The surface this binder covers, on a 2'-5' RNA ligase from Acidovorax, spans a helix, some neighbouring strands and their loops, and mixes nonpolar side chains with charged ones. The binder is a 67-residue miniprotein. Every structure and outcome here comes from prediction, with no binding measured.

Target: MPHQLSLPGVEPAEPRPSRPPSRRAPEQRARPHHLFFAVLAEPAAAWCADRLRRDLIARHQLAGSEVRTERLHLTLVSLDWHAEFSEAMALWAARAASGVDMPAFNIRLDRFLSFHRRRGNRPQVLCGDGEGVAGFLALYQALHDALQASWPGPHPVRAAPVITPHMTLYYSPRDVAEHPVQPLCWTVREFQLLYNRLGSGGPYRVLGRWRLDHHRFH

Starting design: MKIKDLSKEQVKEIAKRYKRMRDESGLPESQLKAILEASVDGSKAIKDPPTKEEFDAFFAIIVELAK

Structure prediction before any mutation:
């Protein structure tokens, strides 16, 4: 049986689609397979984020590790790390995602800060205000509801946990107070189901893509 | 082991699993292919990841057996 709903929103505001070793590094290596929904940064946005990241690393003296440019994203829903890749979970996730129907939306990330972490390097992230991430939160809600409605067994109905939409640029022990940056903006027209095996390089493996429709009438 | 080292029985079992996934999910073949490729990539038994060409040849066999 799949694990009960282990959605990223059950943990406070620290989605971890790809990360350095945590306080449970040996347990994480026992669970090296990550399945998650995300919005990948489109190529132009990824390029802009990389340039901004260069300046931020220099400005804040960020010692640590980068998120690969081809991996820059905002996590929608993590389906957790597992000891083995589950075809059944991937199929359930893909079928649920096929039921999501909402318009494309603009995203704006215009603030930089360090997230808190119990130990180890902290995510250094771009975030936006409520207006800048409203569409992303709507997609998150729709996806959460679709996943819950499609769960293949009995489960309690749960409200979508509160999340902070963000793009992780870097991991560093630095604790940077929130400040504005040059806005990173684009139109989100699709979301993806991604697979990451811990220790793999290169782009995340894309298991599915779903278009957002902006043909809704205005 | 490598994907080419799978026994005929192992390949037949993978094809049965693929057929079940296809029939139960209704997902497009391209998406089922990506899921199967992820399963191979994550397999403990197959330590050397196949090249794209190797996986494509394997997948063609799986599709044929799943007819």
């Amino acid at each position: 049986m799949p694990h009960q709903l282990s959605l990223p929103g059950v943990e406070p505001a620290e989605p971890r689609p790809s990360r350095p070793p945590s306080r449970r590094a040996p347990e994480q290596r026992a669970r090296p397979h990550h399945l998650f929904f995300a919005v990948l940064a489109e190529p132009a946005a990824a390029w802009c984020a990389d340039r901004l990241r260069r300046d931020l690393i220099a400005r804040h003296q960020l010692a640590g590790s980068e998120v690969r440019t081809e991996r820059l994203h905002l996590t929608l829903v993590s389906l957790d790390w597992h000891a083995e890749f589950s075809e059944a979970m991937a199929l359930w996730a893909a079928r649920a995602a096929s039921g999501v129907d909402m318009p494309a939306f603009n995203i704006r990330l215009d603030r930089f800060l360090s997230f808190h972490r119990r130990r180890g390097n902290r995510p250094q992230v771009l975030c936006g205000d409520g207006e800048g991430v409203a569409g992303f939160l709507a997609l998150y809600q729709a996806l959460h509801d679709a996943l819950q409605a499609s769960w293949p067994g009995p489960h309690p109905v749960r409200a979508a946990p509160v999340i902070t939409p963000h793009m992780t640029l870097y991991y560093s022990p630095r604790d940077v107070a929130e400040h504005p940056v040059q806005p990173l903006c684009w139109t989100v027209r699709e979301f993806q189901l991604l697979y990451n095996r811990l220790g793999s390089g290169g782009p995340y493996r894309v298991l599915g893509r779903w278009r957002l429709d902006h043909h809704r009438f205005h | 082991m490598k994907i080419k080292d799978l026994s005929k029985e192992q390949v037949k079992e993978i094809a049965k699993r693929y057929k079940r996934m296809r029939d139960e999910s209704g997902l497009p073949e391209s998406q089922l292919k990506a899921i199967l490729e992820a399963s191979v990539d994550g397999s403990k038994a197959i330590k050397d990841p196949p090249t794209k060409e190797e996986f494509d040849a394997f997948f063609a066999i799986i599709v044929e057996l799943a007819k």

At the start, the binder's first helix and the following loop lie against target residues E87, L91, A94 and R95. Its second helix crosses the target's F85 and Y195 and forms salt bridges with R197 and R205. Each variant is built on and compared with the working design, the best so far, and only improvements are carried forward. Mutations always refer to the binder.

## Variant 1: I35M/E37M/A38V

One would expect I35M/E37M/A38V to bind more weakly than the starting design. In the second helix, M37 still touches the target's R205 but has no charge to pair with it, and the binder's D41 loses its salt bridge to R197. M35 lets go of the target's E87, while V38 reaches R205. The lost charge pairs plausibly outweigh the added packing.

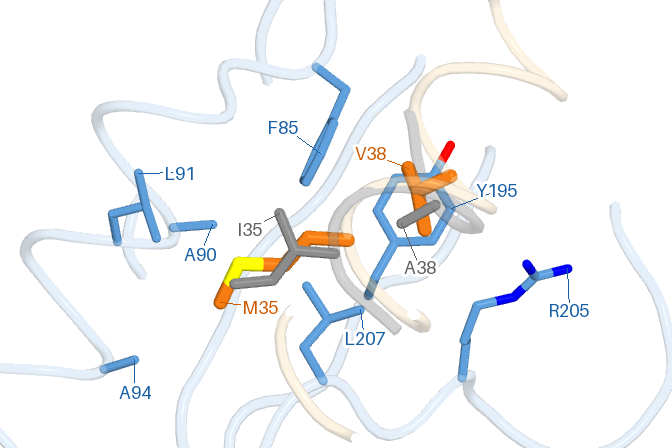
I35M and A38V near target residues F85, L91 and Y195, with old side chains gray, new ones orange and the target's residues blue. Each close-up shows one of several predicted models, with close polar atoms joined by dashes; the text goes by what most predictions agree on, which may be fewer bonds.

## Variant 2: R17K/G42A

R17K/G42A appears beneficial to predicted binding and becomes the working design. K17, in the first helix, preserves the salt bridge to the target's E87. In the second helix, G42 only grazed the target's H33 and Y195, whereas A42 rests against F85. Alanine adds a methyl group and suits helices better than glycine, a likely explanation, though neither mutation is tested alone.

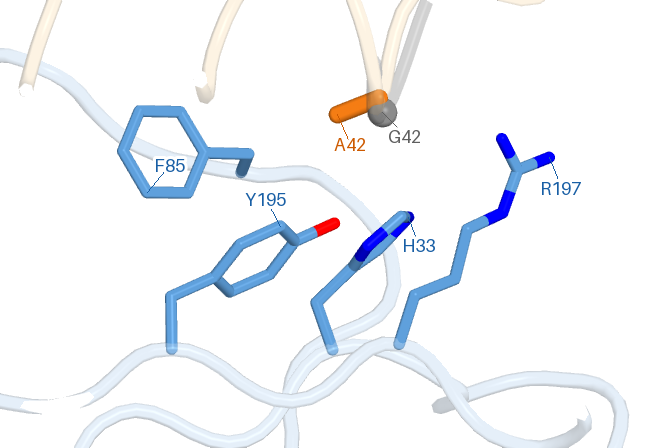
G42A beside the target's H33, F85 and Y195.

## Variant 3: E24L/L32M

With E24L/L32M, the modelled binder may well bind far less avidly. E24, in the first helix, made a backbone hydrogen bond with the target's R95, which leucine hardly touches. M32 gains contact with the target's L91, but the binder's K17 loses its packing against E87. Removing an acid near an arginine may hurt, although these shifts seem small for such a drop.

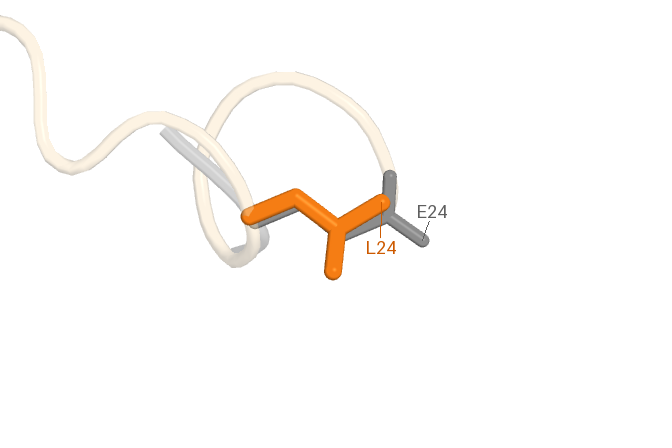
E24L, with no target residue near enough to be drawn.

## Variant 4: E37D/S39R/K44I

For predicted binding, E37D/S39R/K44I is very harmful. The shorter D37 keeps the salt bridge to the target's R205 but no longer lies against it. R39 turns serine's hydrogen bond with the target's E87 into a salt bridge, and I44, in a loop, gives up a faint contact with E84. The charges look well matched, so the contacts do not explain the loss.

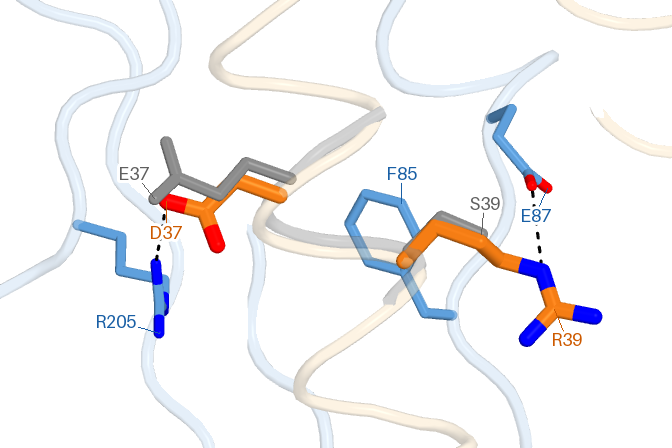
S39R and E37D with the target's F85, E87 and R205.

## Variant 5: E9K/V11I/K12L

The thing to know about E9K/V11I/K12L is that it leaves the predicted interaction about the same. These first-helix positions have no lasting contact with the target before or after, which probably explains why even a charge reversal passes unnoticed. The working design stays.

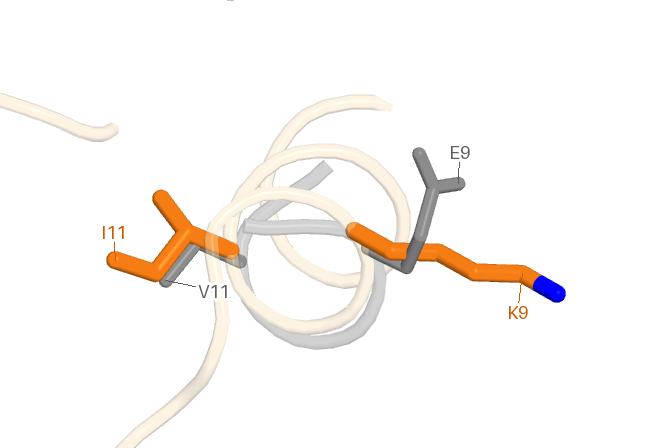
E9K and V11I, with no target residue within drawing range.

## Variant 6: M21P/Q31H

One would expect M21P/Q31H to bind much more weakly than the working design, and the model cannot place it reliably. The binder's M21 lay against the target's L91, and Q31 against G208. Proline lacks a backbone NH and may distort the first helix, though histidine in the second could share the blame.

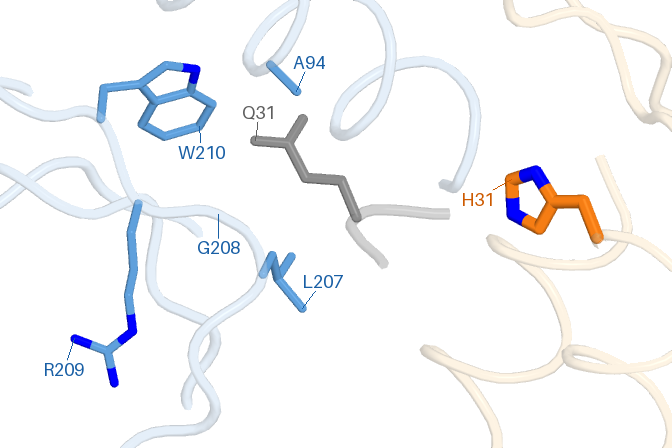
Q31H laid onto the earlier design's pose, near the target's L207, G208 and W210.

## Variant 7: E37Y/D41Q/A42M

E37Y/D41Q/A42M appears severely detrimental to predicted binding, and no dependable arrangement emerges. In the working design, E37 and D41 both pair with the target's R205, and the neutral replacements cannot form those salt bridges. Methionine may also be too long for the spot where A42 meets the target's F85.

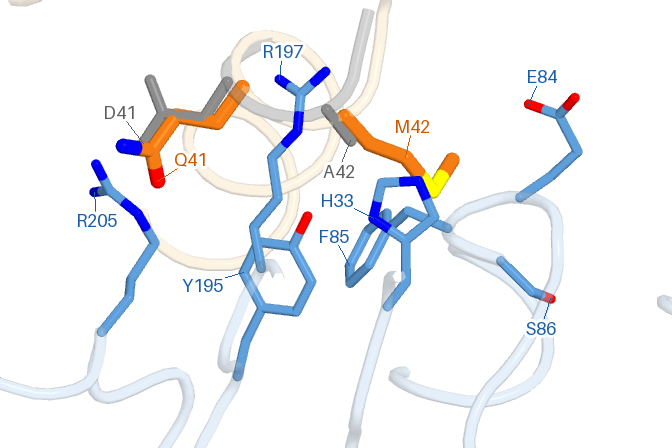
A42M and D41Q overlaid on the earlier pose, by the target's F85, Y195 and R197.

## Variant 8: L27R/A38D/D41A

With L27R/A38D/D41A, the binder may well bind far less avidly, as the prediction settles on no clear position. The loop residue L27 nestled against the target's L91, A94 and R95, and A38 against F85 and Y195. Charges are probably unwelcome in these largely nonpolar spots, particularly arginine beside R95. D41A also removes an acid that paired with the target's R205.

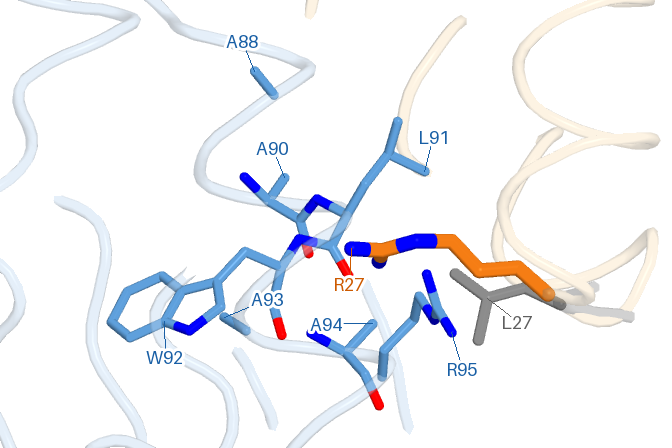
L27R superimposed on the earlier pose, facing the target's L91, A94 and R95.

## Variant 9: D41W/K44L/I46L

For predicted binding, D41W/K44L/I46L is beneficial, and it becomes the working design. W41 gives up aspartate's salt bridge but keeps the backbone hydrogen bond to the target's R197, and spreads across Y195, R197, S200 and R205. A flat ring suits tyrosine and arginine neighbours. In the following loop, L46 gains a backbone hydrogen bond to R197, while L44 makes no lasting contact. Together these gains may offset some packing lost by the binder's I35 and E37.

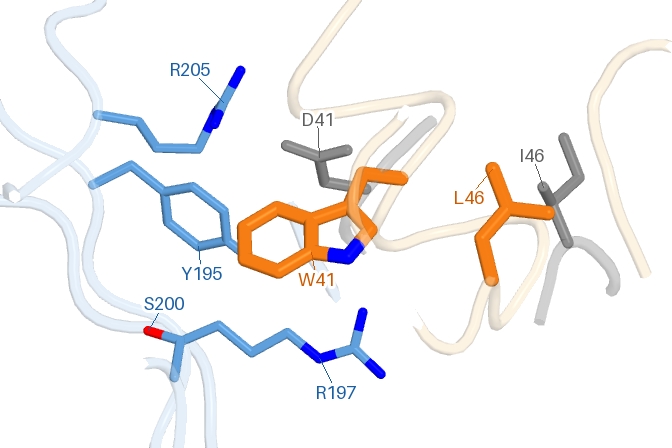
D41W and I46L with the target's Y195, R197, S200 and R205.

## Variant 10: S25E/Q31A/E37K

The thing to know about S25E/Q31A/E37K is that it greatly weakens the predicted interaction, leaving the binder's placement uncertain. S25 touched the target's R95, and Q31 touched G208. E37K puts a positive charge where an acid paired with the target's R205, so repulsion is a reasonable suspect.

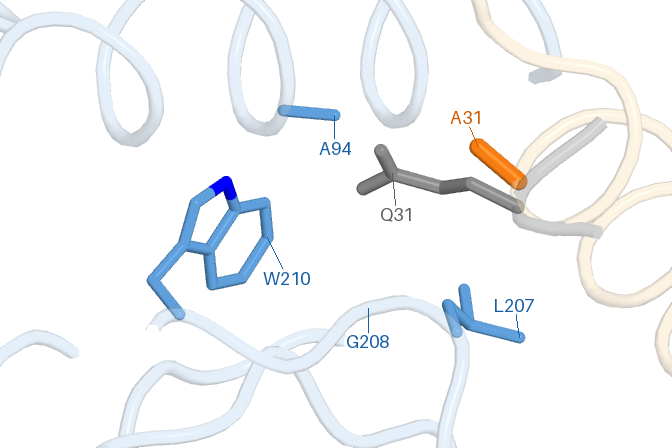
Q31A laid onto the earlier pose, near the target's L207, G208 and W210.

## Variant 11: Q31Y/A34L/E37S

One would expect Q31Y/A34L/E37S to bind far more weakly than the working design, with no trustworthy model of the complex. Q31 and A34 sat against the target's strand at G208 and L207, where bulkier side chains may not fit. Serine at 37 also cannot supply the salt bridge to R205.

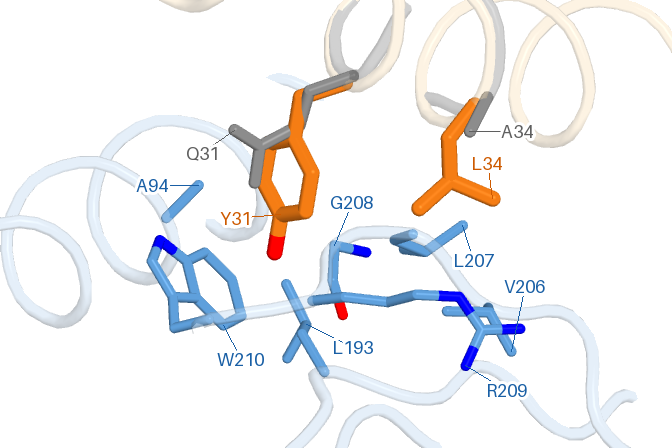
Q31Y and A34L overlaid on the earlier pose, beside the target's L207, G208 and W210.

## Variant 12: Q31M/A42V/P49K

Q31M/A42V/P49K appears strongly detrimental to predicted binding. M31 extends to the target's W210, and V42 adds H33 and Y195 to its contact with F85. However, K49 brings a positive charge close to the target's R205, and the binder's W41 and L46 lose their backbone hydrogen bonds to R197. Repulsion or crowding may be displacing this end of the binder.

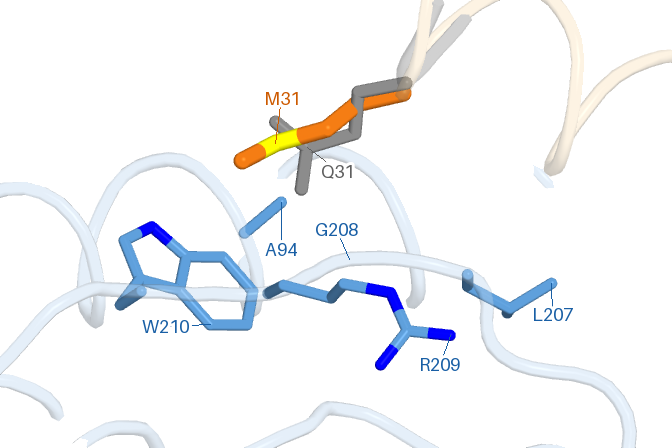
Q31M by the target's L207, G208 and W210.

## Variant 13: K12Q/A45P/P49A

With K12Q/A45P/P49A, the modelled binder may well bind more avidly, and all three mutations are carried forward. Q12 stays clear of the target, P45 just brushes R197, and A49 skims R205 as proline did. The changes show up elsewhere: the binder's L44 takes over the backbone hydrogen bond to R197 from L46, which now leans against that arginine, and M21 regains contact with the target's E87. Moving the proline may reshape the loop favorably.

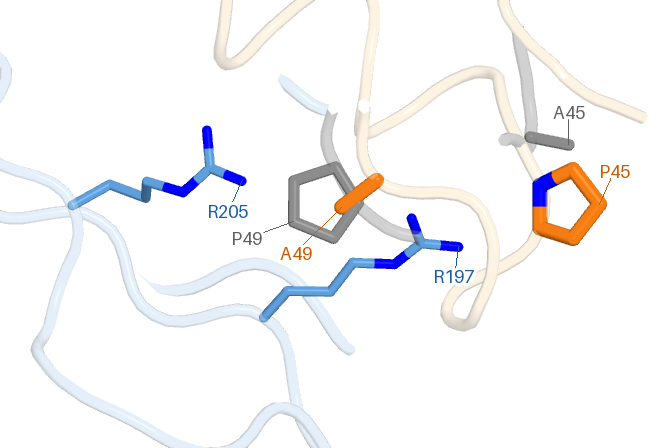
P49A and A45P near the target's R197 and R205.

## Variant 14: Q31N/I35A/A42L

For predicted binding, Q31N/I35A/A42L is very harmful, and the fit to the target becomes unreliable. Q31 was making only glancing contacts, but I35 covered the target's F85 and A90, and A42 also met F85. Shrinking one may leave a gap, while enlarging the other may crowd the same ring.

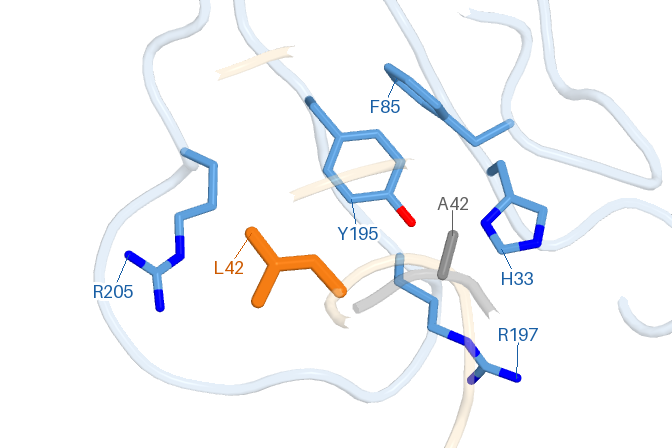
A42L among the target's H33, F85 and Y195.

## Variant 15: L27Q/L46K

The thing to know about L27Q/L46K is that it sharply weakens the predicted interaction, with no convincing docking. L27 lay on the target's L91, A94 and R95, and L46 on R197, G199 and S200. Both loop positions probably prefer nonpolar side chains, and lysine may also repel R197.

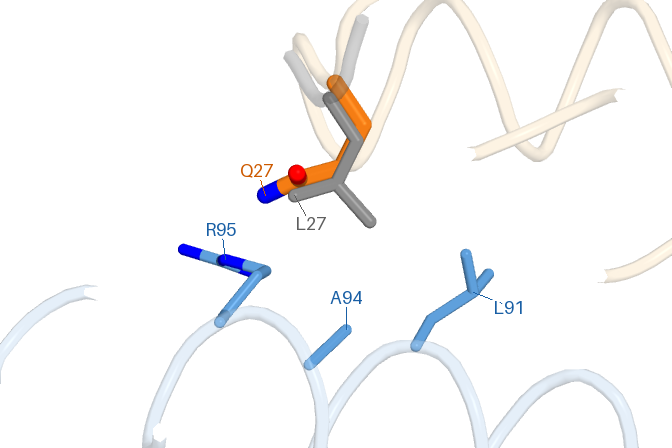
L27Q superimposed on the earlier pose, with the target's L91, A94 and R95.

## Variant 16: K17R/W41E/L46I

One would expect K17R/W41E/L46I to bind about as tightly as the working design, which stays in place. R17 retains the salt bridge to the target's E87, and I46 still touches R197 and G199. E41 loses tryptophan's broad packing but keeps the backbone hydrogen bond to R197 and pairs with R205. A charge pair can apparently stand in for the ring here.

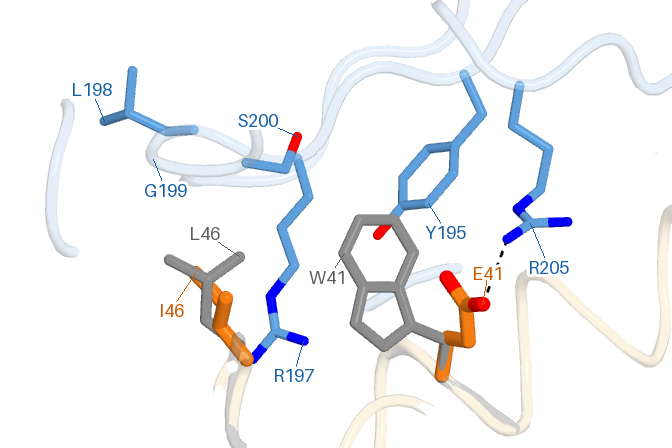
L46I and W41E by the target's R197, G199 and R205.

## Variant 17: L32H/W41Y/A49I

L32H/W41Y/A49I appears detrimental to predicted binding. Y41 keeps the backbone hydrogen bond to the target's R197 but packs only against R205, offering neither tryptophan's reach nor glutamate's charge, which may explain the decline. The binder's H32 and L27 also lose touch with the target's L91, and I49 merely grazes R197 and R205.

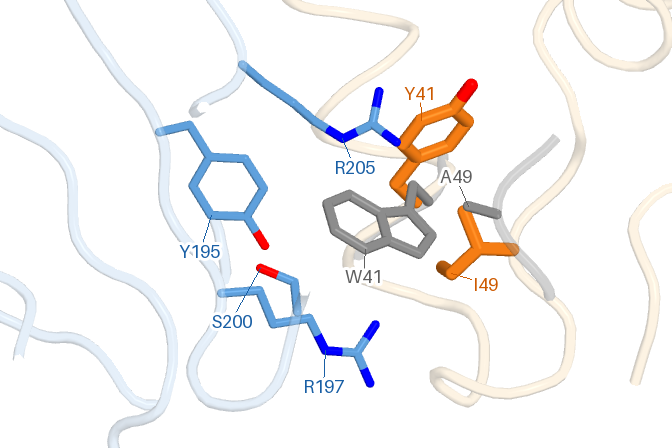
W41Y and A49I with the target's Y195, R197 and R205.

## What the target wants

The best design is variant 13, which carries K12Q/R17K/D41W/G42A/K44L/A45P/I46L/P49A. It is predicted to bind far better than the start, with a confidently modelled interface.

Final design: MKIKDLSKEQVQEIAKKYKRMRDESGLPESQLKAILEASVWASLPLKDAPTKEEFDAFFAIIVELAK

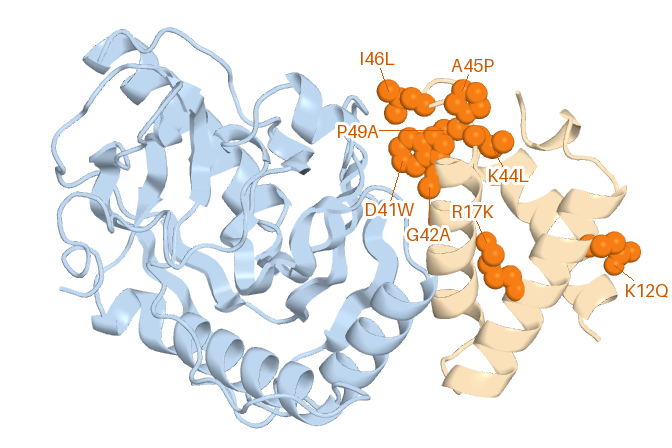
The final complex, with the target pale blue, the binder pale orange and side chains that differ from the start as orange spheres.

Mutations always came in groups, so preferences at single positions are inferences. The predictions favor a nonpolar centre, with the binder's M21 and L27 against the target's L91, I35 over F85 and A90, and small alanines at 34, 38 and 42 against L207, Y195 and F85.

Around that centre, they favor lysine or arginine at binder position 17 and serine at 39 for the target's E87, and glutamate at 37 for R205. Position 41 does well with tryptophan or glutamate, while the following loop holds the target's R197 through a backbone hydrogen bond and leucine or isoleucine at 46.

They disfavor proline within the first helix, polar replacements for L27, extra bulk at 34, 38 or 42, and lysines facing the target's R197 or R205. Every variant that replaces Q31 or E37 also fares worse in the predictions, so both are best kept.